Researcher: The target is an AraC family transcriptional regulator from Gracilibacillus, and the binder is a 65-residue minibinder.
Target sequence: MSNYKILEKDAFRFIGFKTKLEGSVNIHAEEFSSQKTEFFKGIIHDGKMALLQPLSESKYGYGVVTTDKKTAYYYAGVRTTQKGIAGTEEVLFSGGKYLVLSDEGGLSRLAFDKLENQAFNQILTNDFEYTYNGKPIAEVLLNGNPADAEVEVWIPIE
Starting binder sequence: MTRENAEKVLASYHRLKKEYREVSKQEQTEKNKKRLAMLSSVILEVKGAIRYYFGEYVKESQLNQ

In silico complex, binder last:
Amino acid sequence: MSNYKILEKDAFRFIGFKTKLEGSVNIHAEEFSSQKTEFFKGIIHDGKMALLQPLSESKYGYGVVTTDKKTAYYYAGVRTTQKGIAGTEEVLFSGGKYLVLSDEGGLSRLAFDKLENQAFNQILTNDFEYTYNGKPIAEVLLNGNPADAEVEVWIPIE
Amino acid sequence: MTRENAEKVLASYHRLKKEYREVSKQEQTEKNKKRLAMLSSVILEVKGAIRYYFGEYVKESQLNQ
């Protein structure tokens, strides 16, 4: 049994470094897990998150998944109204309804993977009142601790 | 972000580094090599998170212990 909330959220802006996710057309594919981990590790190691930190207008950490129906992309970045820096791209989150799943404990990457699996395979089924609308998904770290994480996943719905 | 949250994440960081040192002293079987690789990755991520979220609470010298 999966716990979730349906919440109305205001629009917001994100900027981040982008990578292509390979091996599936499904936005929640399990093979993306190691790709997301390796991308974040590189962004941290190269000092790129430090460049973004002064621009952040949220205490939370954000990873973002987008799709153009053929390809999924992952972003490591910040919520901000400021202009981006070299190498970053803007992602706009629309105002409206979101399916919000939460978890705590353990590694943040595993928690996000579990929540995304629950959302797409258990909640957003043919009988559910709402559907995923194809717009950006947020992976949100609430407590700054990726080894004992408090997380949310925000999935835009219609 | 609070000082209490910073203390918890710093404790996690040092626990992971201690485990890395302990496994490093053992025979380097394939199991232990994989464990070290995983610990190295998580340690990097936690160190980055400390610098990003908790830089006002945690000094660099505390990350080198």

Modeller: All the structures and outcomes here are computed by a prediction model; no experiment has checked them.

Researcher: The first candidate carries Tyr52Leu, in the binder's second helix, and Phe54Trp, in the loop after it. Might this pair be expected to bind the target more poorly?

Modeller: Yes, much poorer binding is predicted. Leu52 still rests on the target's Met49 and Gln53, as Tyr52 did. Trp54 swaps Phe54's contact with the target's Gly144 for a hydrogen bond to that residue's backbone, while binder Met1 loses target Asn143. The missing aromatic ring at 52 may matter, but the two replacements can't be separated. The starting design stays the current lead.

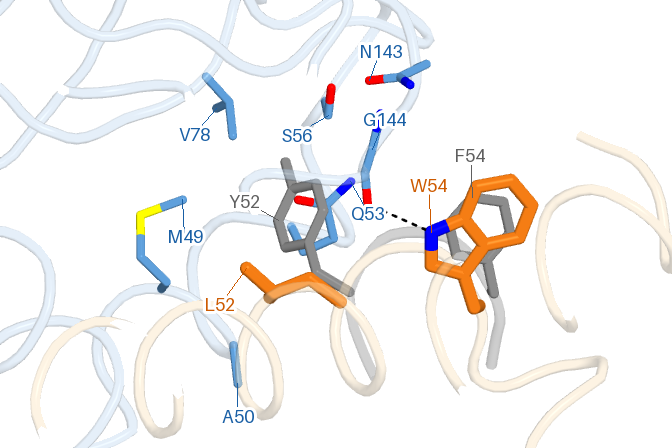
Tyr52Leu and Phe54Trp near target residues Met49, Gln53 and Gly144, with the old side chains gray, the new ones orange and the target's residues blue. These views use one predicted model apiece and draw its polar contacts as dashes; only those that persist from model to model count as bonds in the text.

Researcher: Next is Ala49Val, in helix 2. Does the binder attach to the target better than before?

Modeller: No, it is predicted to attach far less well. Ala49 sits against the target's Pro146, but with valine the model finds no pose it trusts. That leaves no contacts to explain the drop. The lead is unchanged.

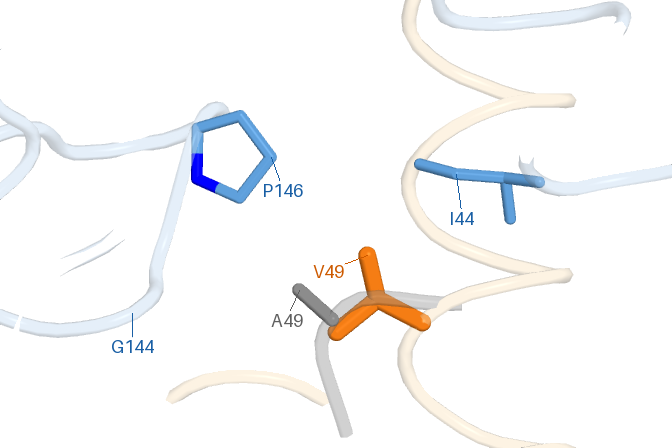
Ala49Val near target residues Ile44, Gly144 and Pro146.

Researcher: Then Val9Ser in helix 1, together with Val42Gln in helix 2. Is that something I'd regret ordering, binding-wise?

Modeller: Probably; binding is predicted to get much worse. Val9 lies against the target's Asn145, whereas Ser9 only grazes Gly144 and Asn145. Gln42 keeps Val42's contact with target Leu107, yet the whole pose shifts. Putting polar groups in place of two greasy ones may weaken the fit, though neither is tested alone. The lead stands.

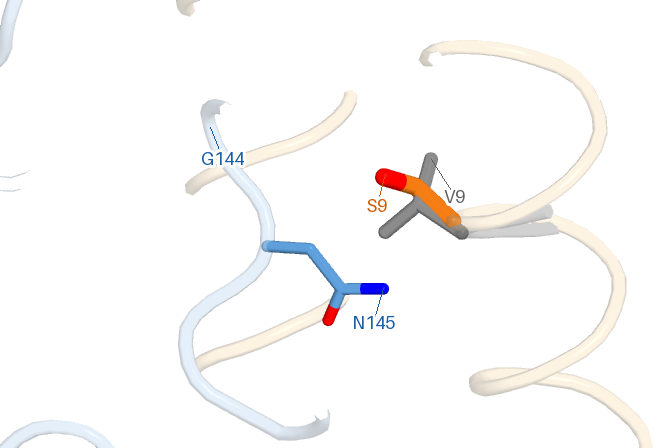
Val9Ser near target residues Gly144 and Asn145.

Researcher: The next candidate has Met38Phe and Tyr53Phe, both in helix 2. Might it be expected to bind more poorly?

Modeller: No; it should bind better, by prediction. Met38 has no steady partner, while Phe38 lies against the target's Leu107. Tyr53 hydrogen-bonds to the backbone of target Gly61 and touches Gly61 and Gly144. Phe53 gives up that bond but adds target Tyr60. Binder Ser41 also gains a hydrogen bond to target Lys41. More greasy contact may outweigh the lost bond, but the credit is shared. Both replacements are carried forward.

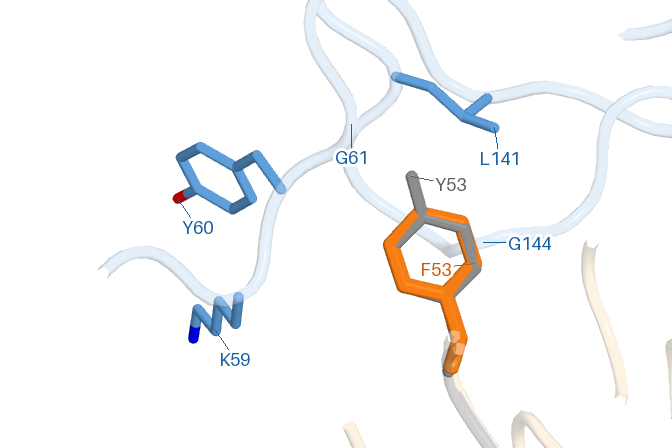
Tyr53Phe near target residues Tyr60, Gly61 and Gly144.

Researcher: On that lead, take Asn5Gln in helix 1 with Tyr52Phe in helix 2. Does the binder attach better than before?

Modeller: Yes, better attachment is predicted. Residue 5 grazes the target's Asn143 either way. Phe52 keeps Tyr52's contacts with target Met49 and Gln53 and adds Leu52 and Val78, while binder Met1 reaches target Lys59. Losing the polar hydroxyl probably suits this greasy patch, although the pair is only tested together. Both replacements join the current lead.

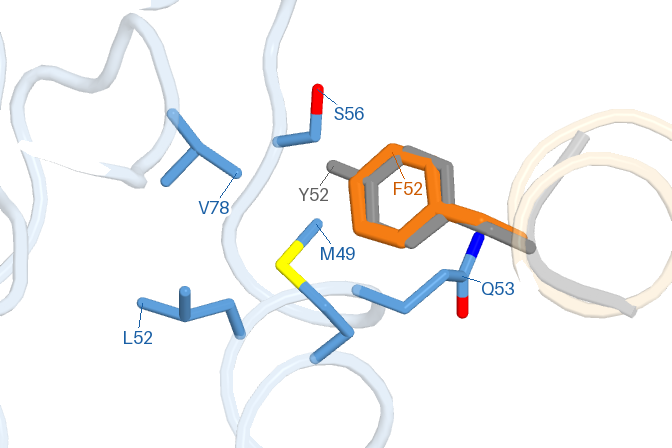
Tyr52Phe near target residues Met49, Leu52, Gln53 and Val78.

Researcher: Now Phe52Trp in helix 2, with Phe54Asn in the following loop. Would I regret ordering this one?

Modeller: Probably; much worse binding is predicted. Trp52 holds all four of Phe52's target contacts: Met49, Leu52, Gln53 and Val78. Phe54 lies against target Gly144, which Asn54 merely brushes, though binder Met1 now reaches that glycine. Small, polar asparagine may be a poor substitute for a ring, but tryptophan's bulk could also be at fault. The lead is kept.

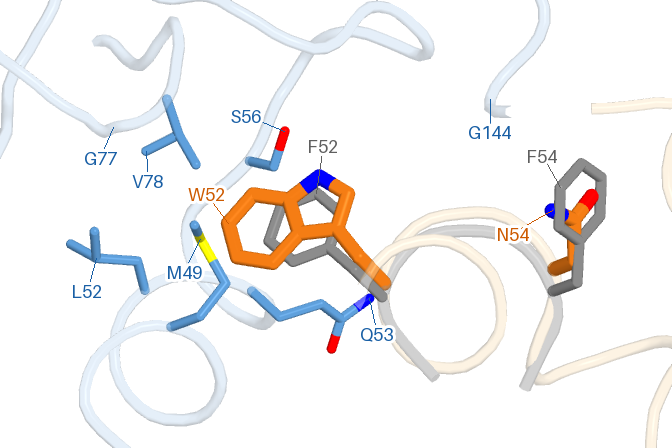
Phe52Trp and Phe54Asn near target residues Met49, Gln53, Val78 and Gly144.

Researcher: Val9Ala comes alone, in helix 1. Might it be expected to bind more poorly?

Modeller: No; better binding is predicted. Ala9 still touches the target's Asn145, as Val9 did. Binder Ser12 gains a hydrogen bond to that same asparagine, and binder Val46 now meets target Ala147. The smaller side chain may allow a closer fit. Ala9 enters the current lead.

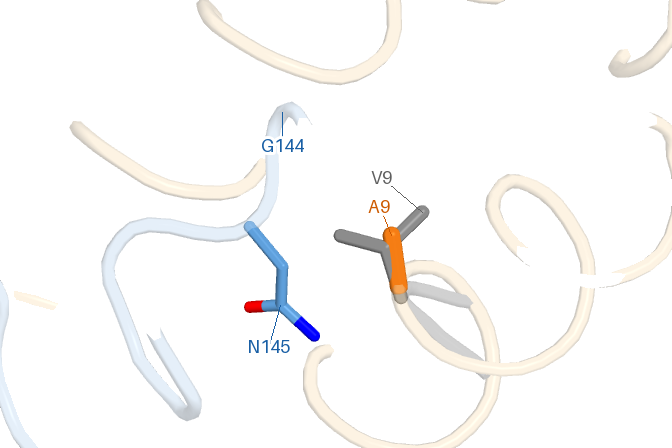
Val9Ala near target residues Gly144 and Asn145.

Researcher: Next, Gln5Asp in helix 1 and Val46Ala in helix 2. Does this candidate attach better than the lead?

Modeller: No, it is predicted to attach less well. Gln5 grazes the target's Leu142 and Asn143; Asp5 has no steady partner. Val46 sits against target Pro146 and Ala147, but Ala46 only skims Pro146. Binder Glu45 and Phe52 pick up contacts elsewhere, evidently not enough. Alanine may be too small at 46, though the aspartate could contribute. The lead remains.

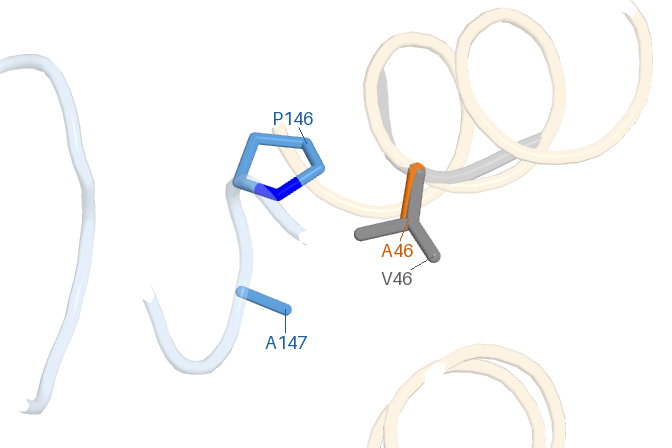
Val46Ala near target residues Pro146 and Ala147.

Researcher: Two helix 2 neighbors change now: Phe52Leu and Phe53Gly. A regrettable order?

Modeller: Probably; binding is predicted to be much worse. Phe52 touches the target's Met49, Gln53 and Val78, and Leu52 keeps only Gln53. Phe53 covers target Tyr60, Gly61 and Gly144, while Gly53 just grazes Lys59. New contacts from binder Met1, Gln5 and Ala49 don't make up for it. Losing two rings at once plausibly strips away greasy contact. The lead holds.

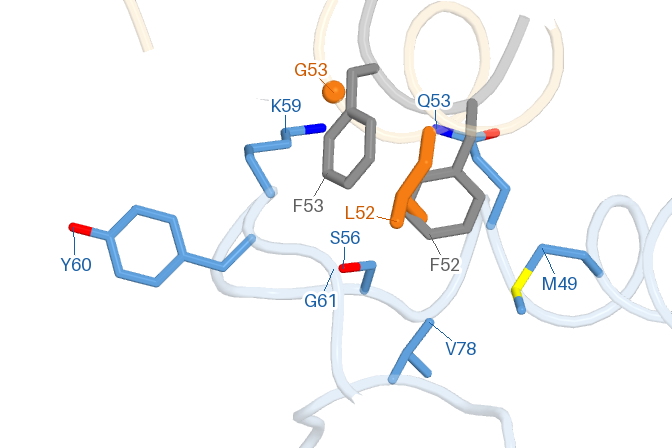
Phe52Leu and Phe53Gly near target residues Met49, Gln53, Tyr60, Gly61 and Val78.

Researcher: And Phe52Leu by itself? Might that bind more poorly?

Modeller: Yes, poorer binding is expected. Leu52 keeps Phe52's contacts with target Met49 and Gln53 but loses Val78. With nothing else changed, the setback belongs to this replacement, and the likely reason is that leucine lacks phenylalanine's broad aromatic face. Phe52 stays in the lead.

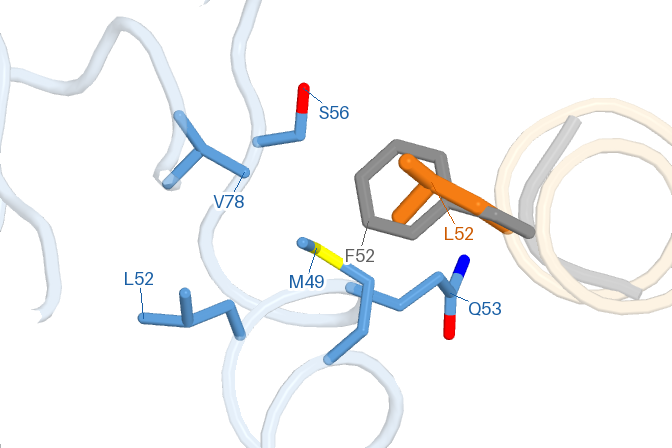
Phe52Leu near target residues Met49, Gln53 and Val78.

Researcher: Glu45Thr, also in helix 2: does the binder attach better with it?

Modeller: No, about as before, by prediction. Glu45 lightly touches the target's Thr37, Phe40, Lys41, Ile44 and Pro146. Thr45 settles on Pro146 alone. One firmer contact may offset several weak ones, and the negative charge seems dispensable. The lead keeps Glu45.

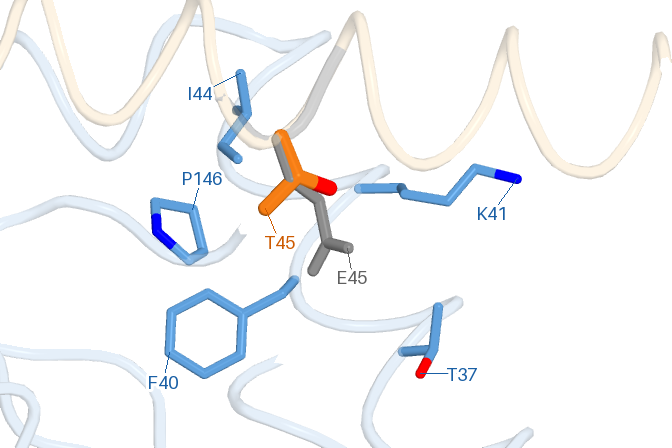
Glu45Thr near target residues Thr37, Phe40, Lys41, Ile44 and Pro146.

Researcher: Then Gln5Phe in helix 1 with Phe52Gln in helix 2. Would I regret it?

Modeller: Probably; much worse binding is predicted. Phe5 gains a firm contact with target Asn143, where Gln5 only grazed it and Leu142. Gln52 keeps target Met49 and Gln53 but loses Val78. A polar side chain probably suits that greasy patch badly, though Phe5 may share the blame. No change to the lead.

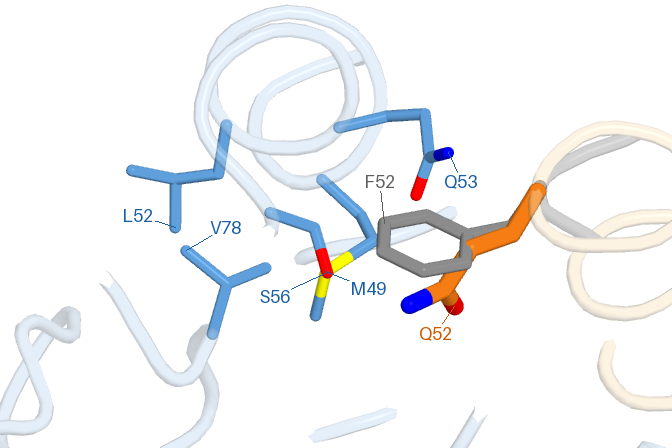
Phe52Gln near target residues Met49, Gln53 and Val78.

Researcher: Gln5Ser in helix 1 and Val46Tyr in helix 2 come together. Might they be expected to weaken binding?

Modeller: Yes, much poorer binding is expected. Ser5 loses Gln5's light touch on target Leu142 and Asn143. Tyr46 keeps Val46's target contacts, Pro146 and Ala147, and adds Asn145 with a hydrogen bond. Meanwhile, binder Ser12 loses its own bond to Asn145, and binder Leu44 leaves target Ile44. Tyrosine's bulk may disturb its neighbors, but the pair leaves that open. The lead stays put.

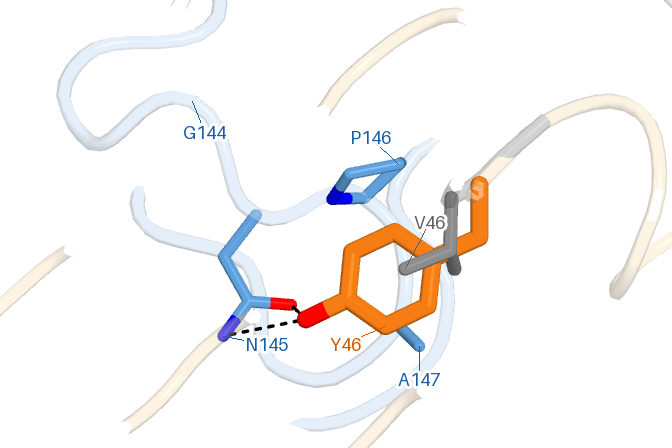
Val46Tyr near target residues Asn145, Pro146 and Ala147.

Researcher: What of Ser12Arg in helix 1 with Glu45Ala in helix 2? Does that attach better?

Modeller: No, far less well, by prediction. Ser12 hydrogen-bonds to target Asn145, and Glu45 lightly touches several target residues around Lys41. The variant has no reliable pose, so its contacts explain nothing. Since Glu45Thr made little difference, large, charged Arg12 is the likelier culprit, but it isn't isolated. The lead is retained.

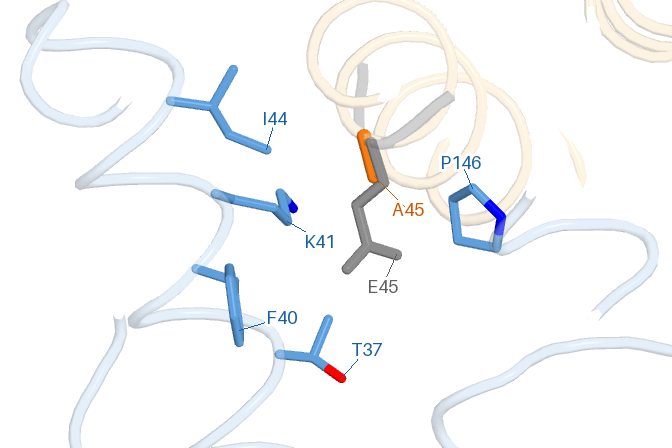
Glu45Ala near target residues Phe40, Lys41, Ile44 and Pro146, with the variant laid onto the earlier design's pose.

Researcher: Now Met1Gln, in the opening loop, with Phe53Leu in helix 2. One to regret?

Modeller: Probably; binding is predicted to be much worse. Met1 touches the target's Lys59 and Asn143, and Gln1 has no steady partner, though binder Gln5 takes up Asn143. Leu53 keeps Phe53's contact with target Gly144 but loses Tyr60 and Gly61. The missing ring at 53 may be costly, with Gln1 a possible accomplice. The lead survives.

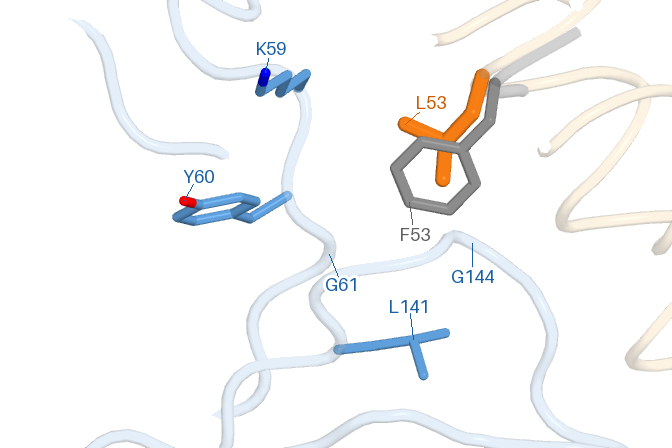
Phe53Leu near target residues Tyr60, Gly61 and Gly144.

Researcher: Ala49Leu revisits helix 2. Might it bind more poorly?

Modeller: No; binding should be similar. Leu49 keeps Ala49's contact with target Pro146 and adds Phe40. Binder Glu45 gains firmer contacts with target Phe40, Lys41 and Ile44, while binder Val46 loses Ala147. Gains and losses may cancel. Size alone therefore can't explain why valine failed here. Ala49 remains in the lead.

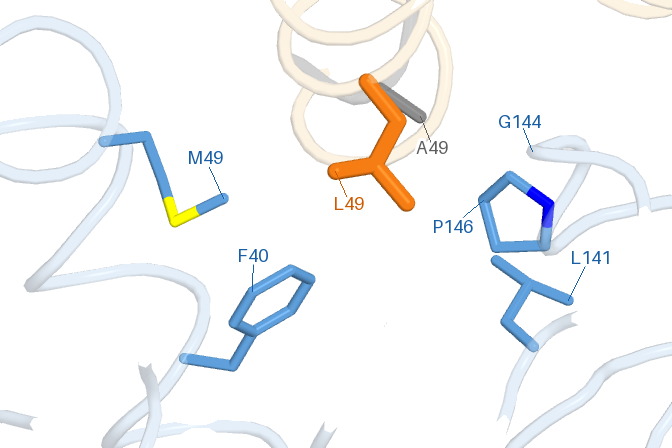
Ala49Leu near target residues Phe40, Gly144 and Pro146.

Researcher: And Met1Gly, in the loop? Does the binder attach better?

Modeller: No, about as before, by prediction. Gly1 drops Met1's contacts with target Lys59 and Asn143, but binder Phe53 picks up Lys59 and binder Gln5 picks up Asn143. That cover from neighbors may explain the small effect. The lead keeps Met1.

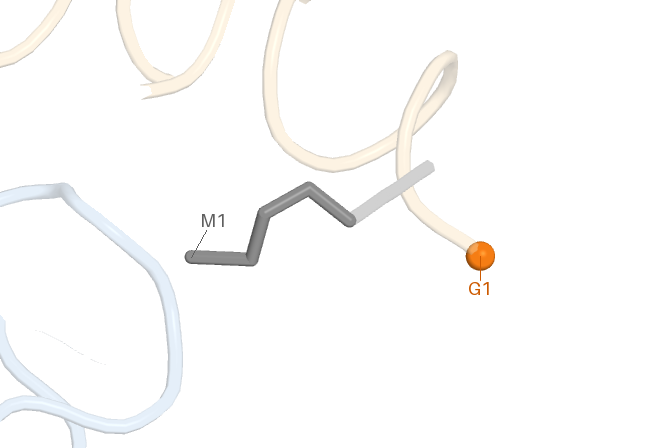
Met1Gly, with the old binder laid onto the new pose and no target residue close enough to be drawn.

Researcher: Next, Phe38Met and Ser41Thr, both in helix 2. Would I regret ordering them?

Modeller: Not really; binding is predicted to be unchanged. Met38 only brushes target Leu107, which Phe38 holds more firmly. Thr41 keeps Ser41's hydrogen bond and contact with target Lys41, and binder Val42 gains Ala147. Threonine shares serine's hydroxyl, which may be why it fits. The lead keeps Phe38 and Ser41.

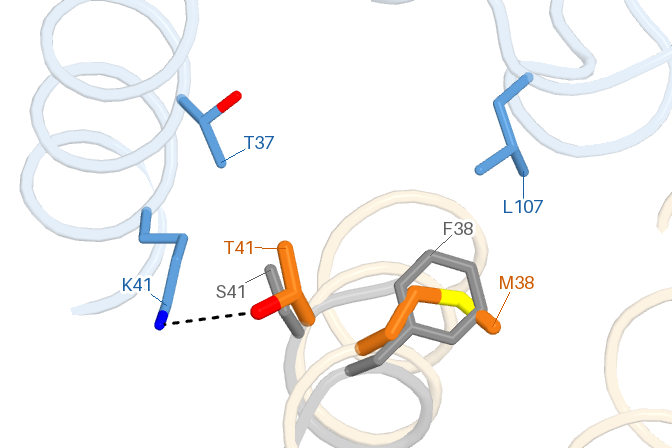
Phe38Met and Ser41Thr near target residues Lys41 and Leu107.

Researcher: Gln5Leu, in helix 1: might it bind more poorly?

Modeller: No; similar binding is expected. Leu5 sits firmly on target Asn143, where Gln5 only grazes it and Leu142. The firmer contact brings no predicted gain, perhaps because a greasy side chain gets little from polar asparagine. Gln5 stays.

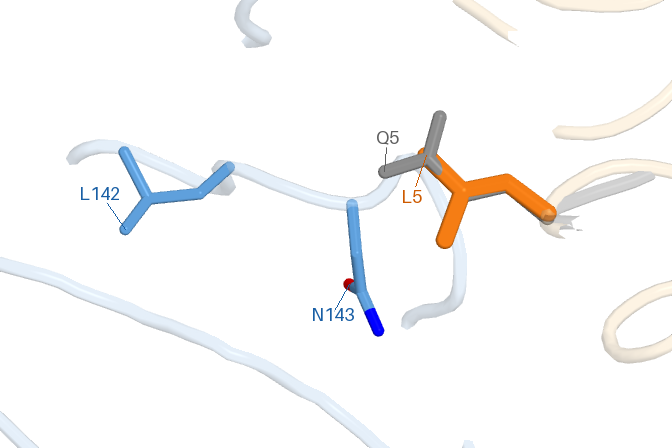
Gln5Leu near target residues Leu142 and Asn143.

Researcher: Which design finishes as the best?

Modeller: The lead carrying Asn5Gln, Val9Ala, Met38Phe, Tyr52Phe and Tyr53Phe, which is predicted to bind far better than the start.
Final binder sequence: MTREQAEKALASYHRLKKEYREVSKQEQTEKNKKRLAFLSSVILEVKGAIRFFFGEYVKESQLNQ

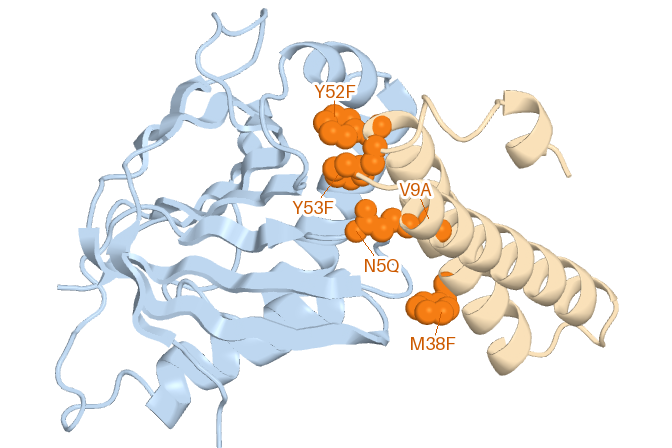
The whole final complex, with the target pale blue, the binder pale orange and the side chains that differ from the start shown as orange spheres.

Researcher: So what does this target want from a binder?

Modeller: The predictions favor a greasy, aromatic core in helix 2. Position 52 wants phenylalanine against the target's Met49, Gln53 and Val78; leucine alone weakens it, and glutamine and tryptophan appear only in failed pairs. Position 53 also favors phenylalanine, beside target Tyr60, Gly61 and Gly144. Leucine and glycine fail there, though always in company. Keeping Phe54 on Gly144 looks prudent for the same reason, with the same doubt.

Around target residues 145 to 147, fit seems to matter more than bulk. Alanine is favored at 9, and Ser12 is worth keeping for its bond to Asn145. Valine looks suitable at 46, since both alanine and tyrosine sit in losing pairs. At 49, alanine or leucine is acceptable but valine is not, for reasons the contacts don't show.

Near target Lys41, a small hydroxyl side chain at 41 serves well. Position 38 can probably be phenylalanine or methionine. Positions 1, 5 and 45 look forgiving: glycine, leucine and threonine respectively change little. What to avoid is trading the helix 2 rings for polar or smaller side chains, and, more tentatively, placing a large charge at 12.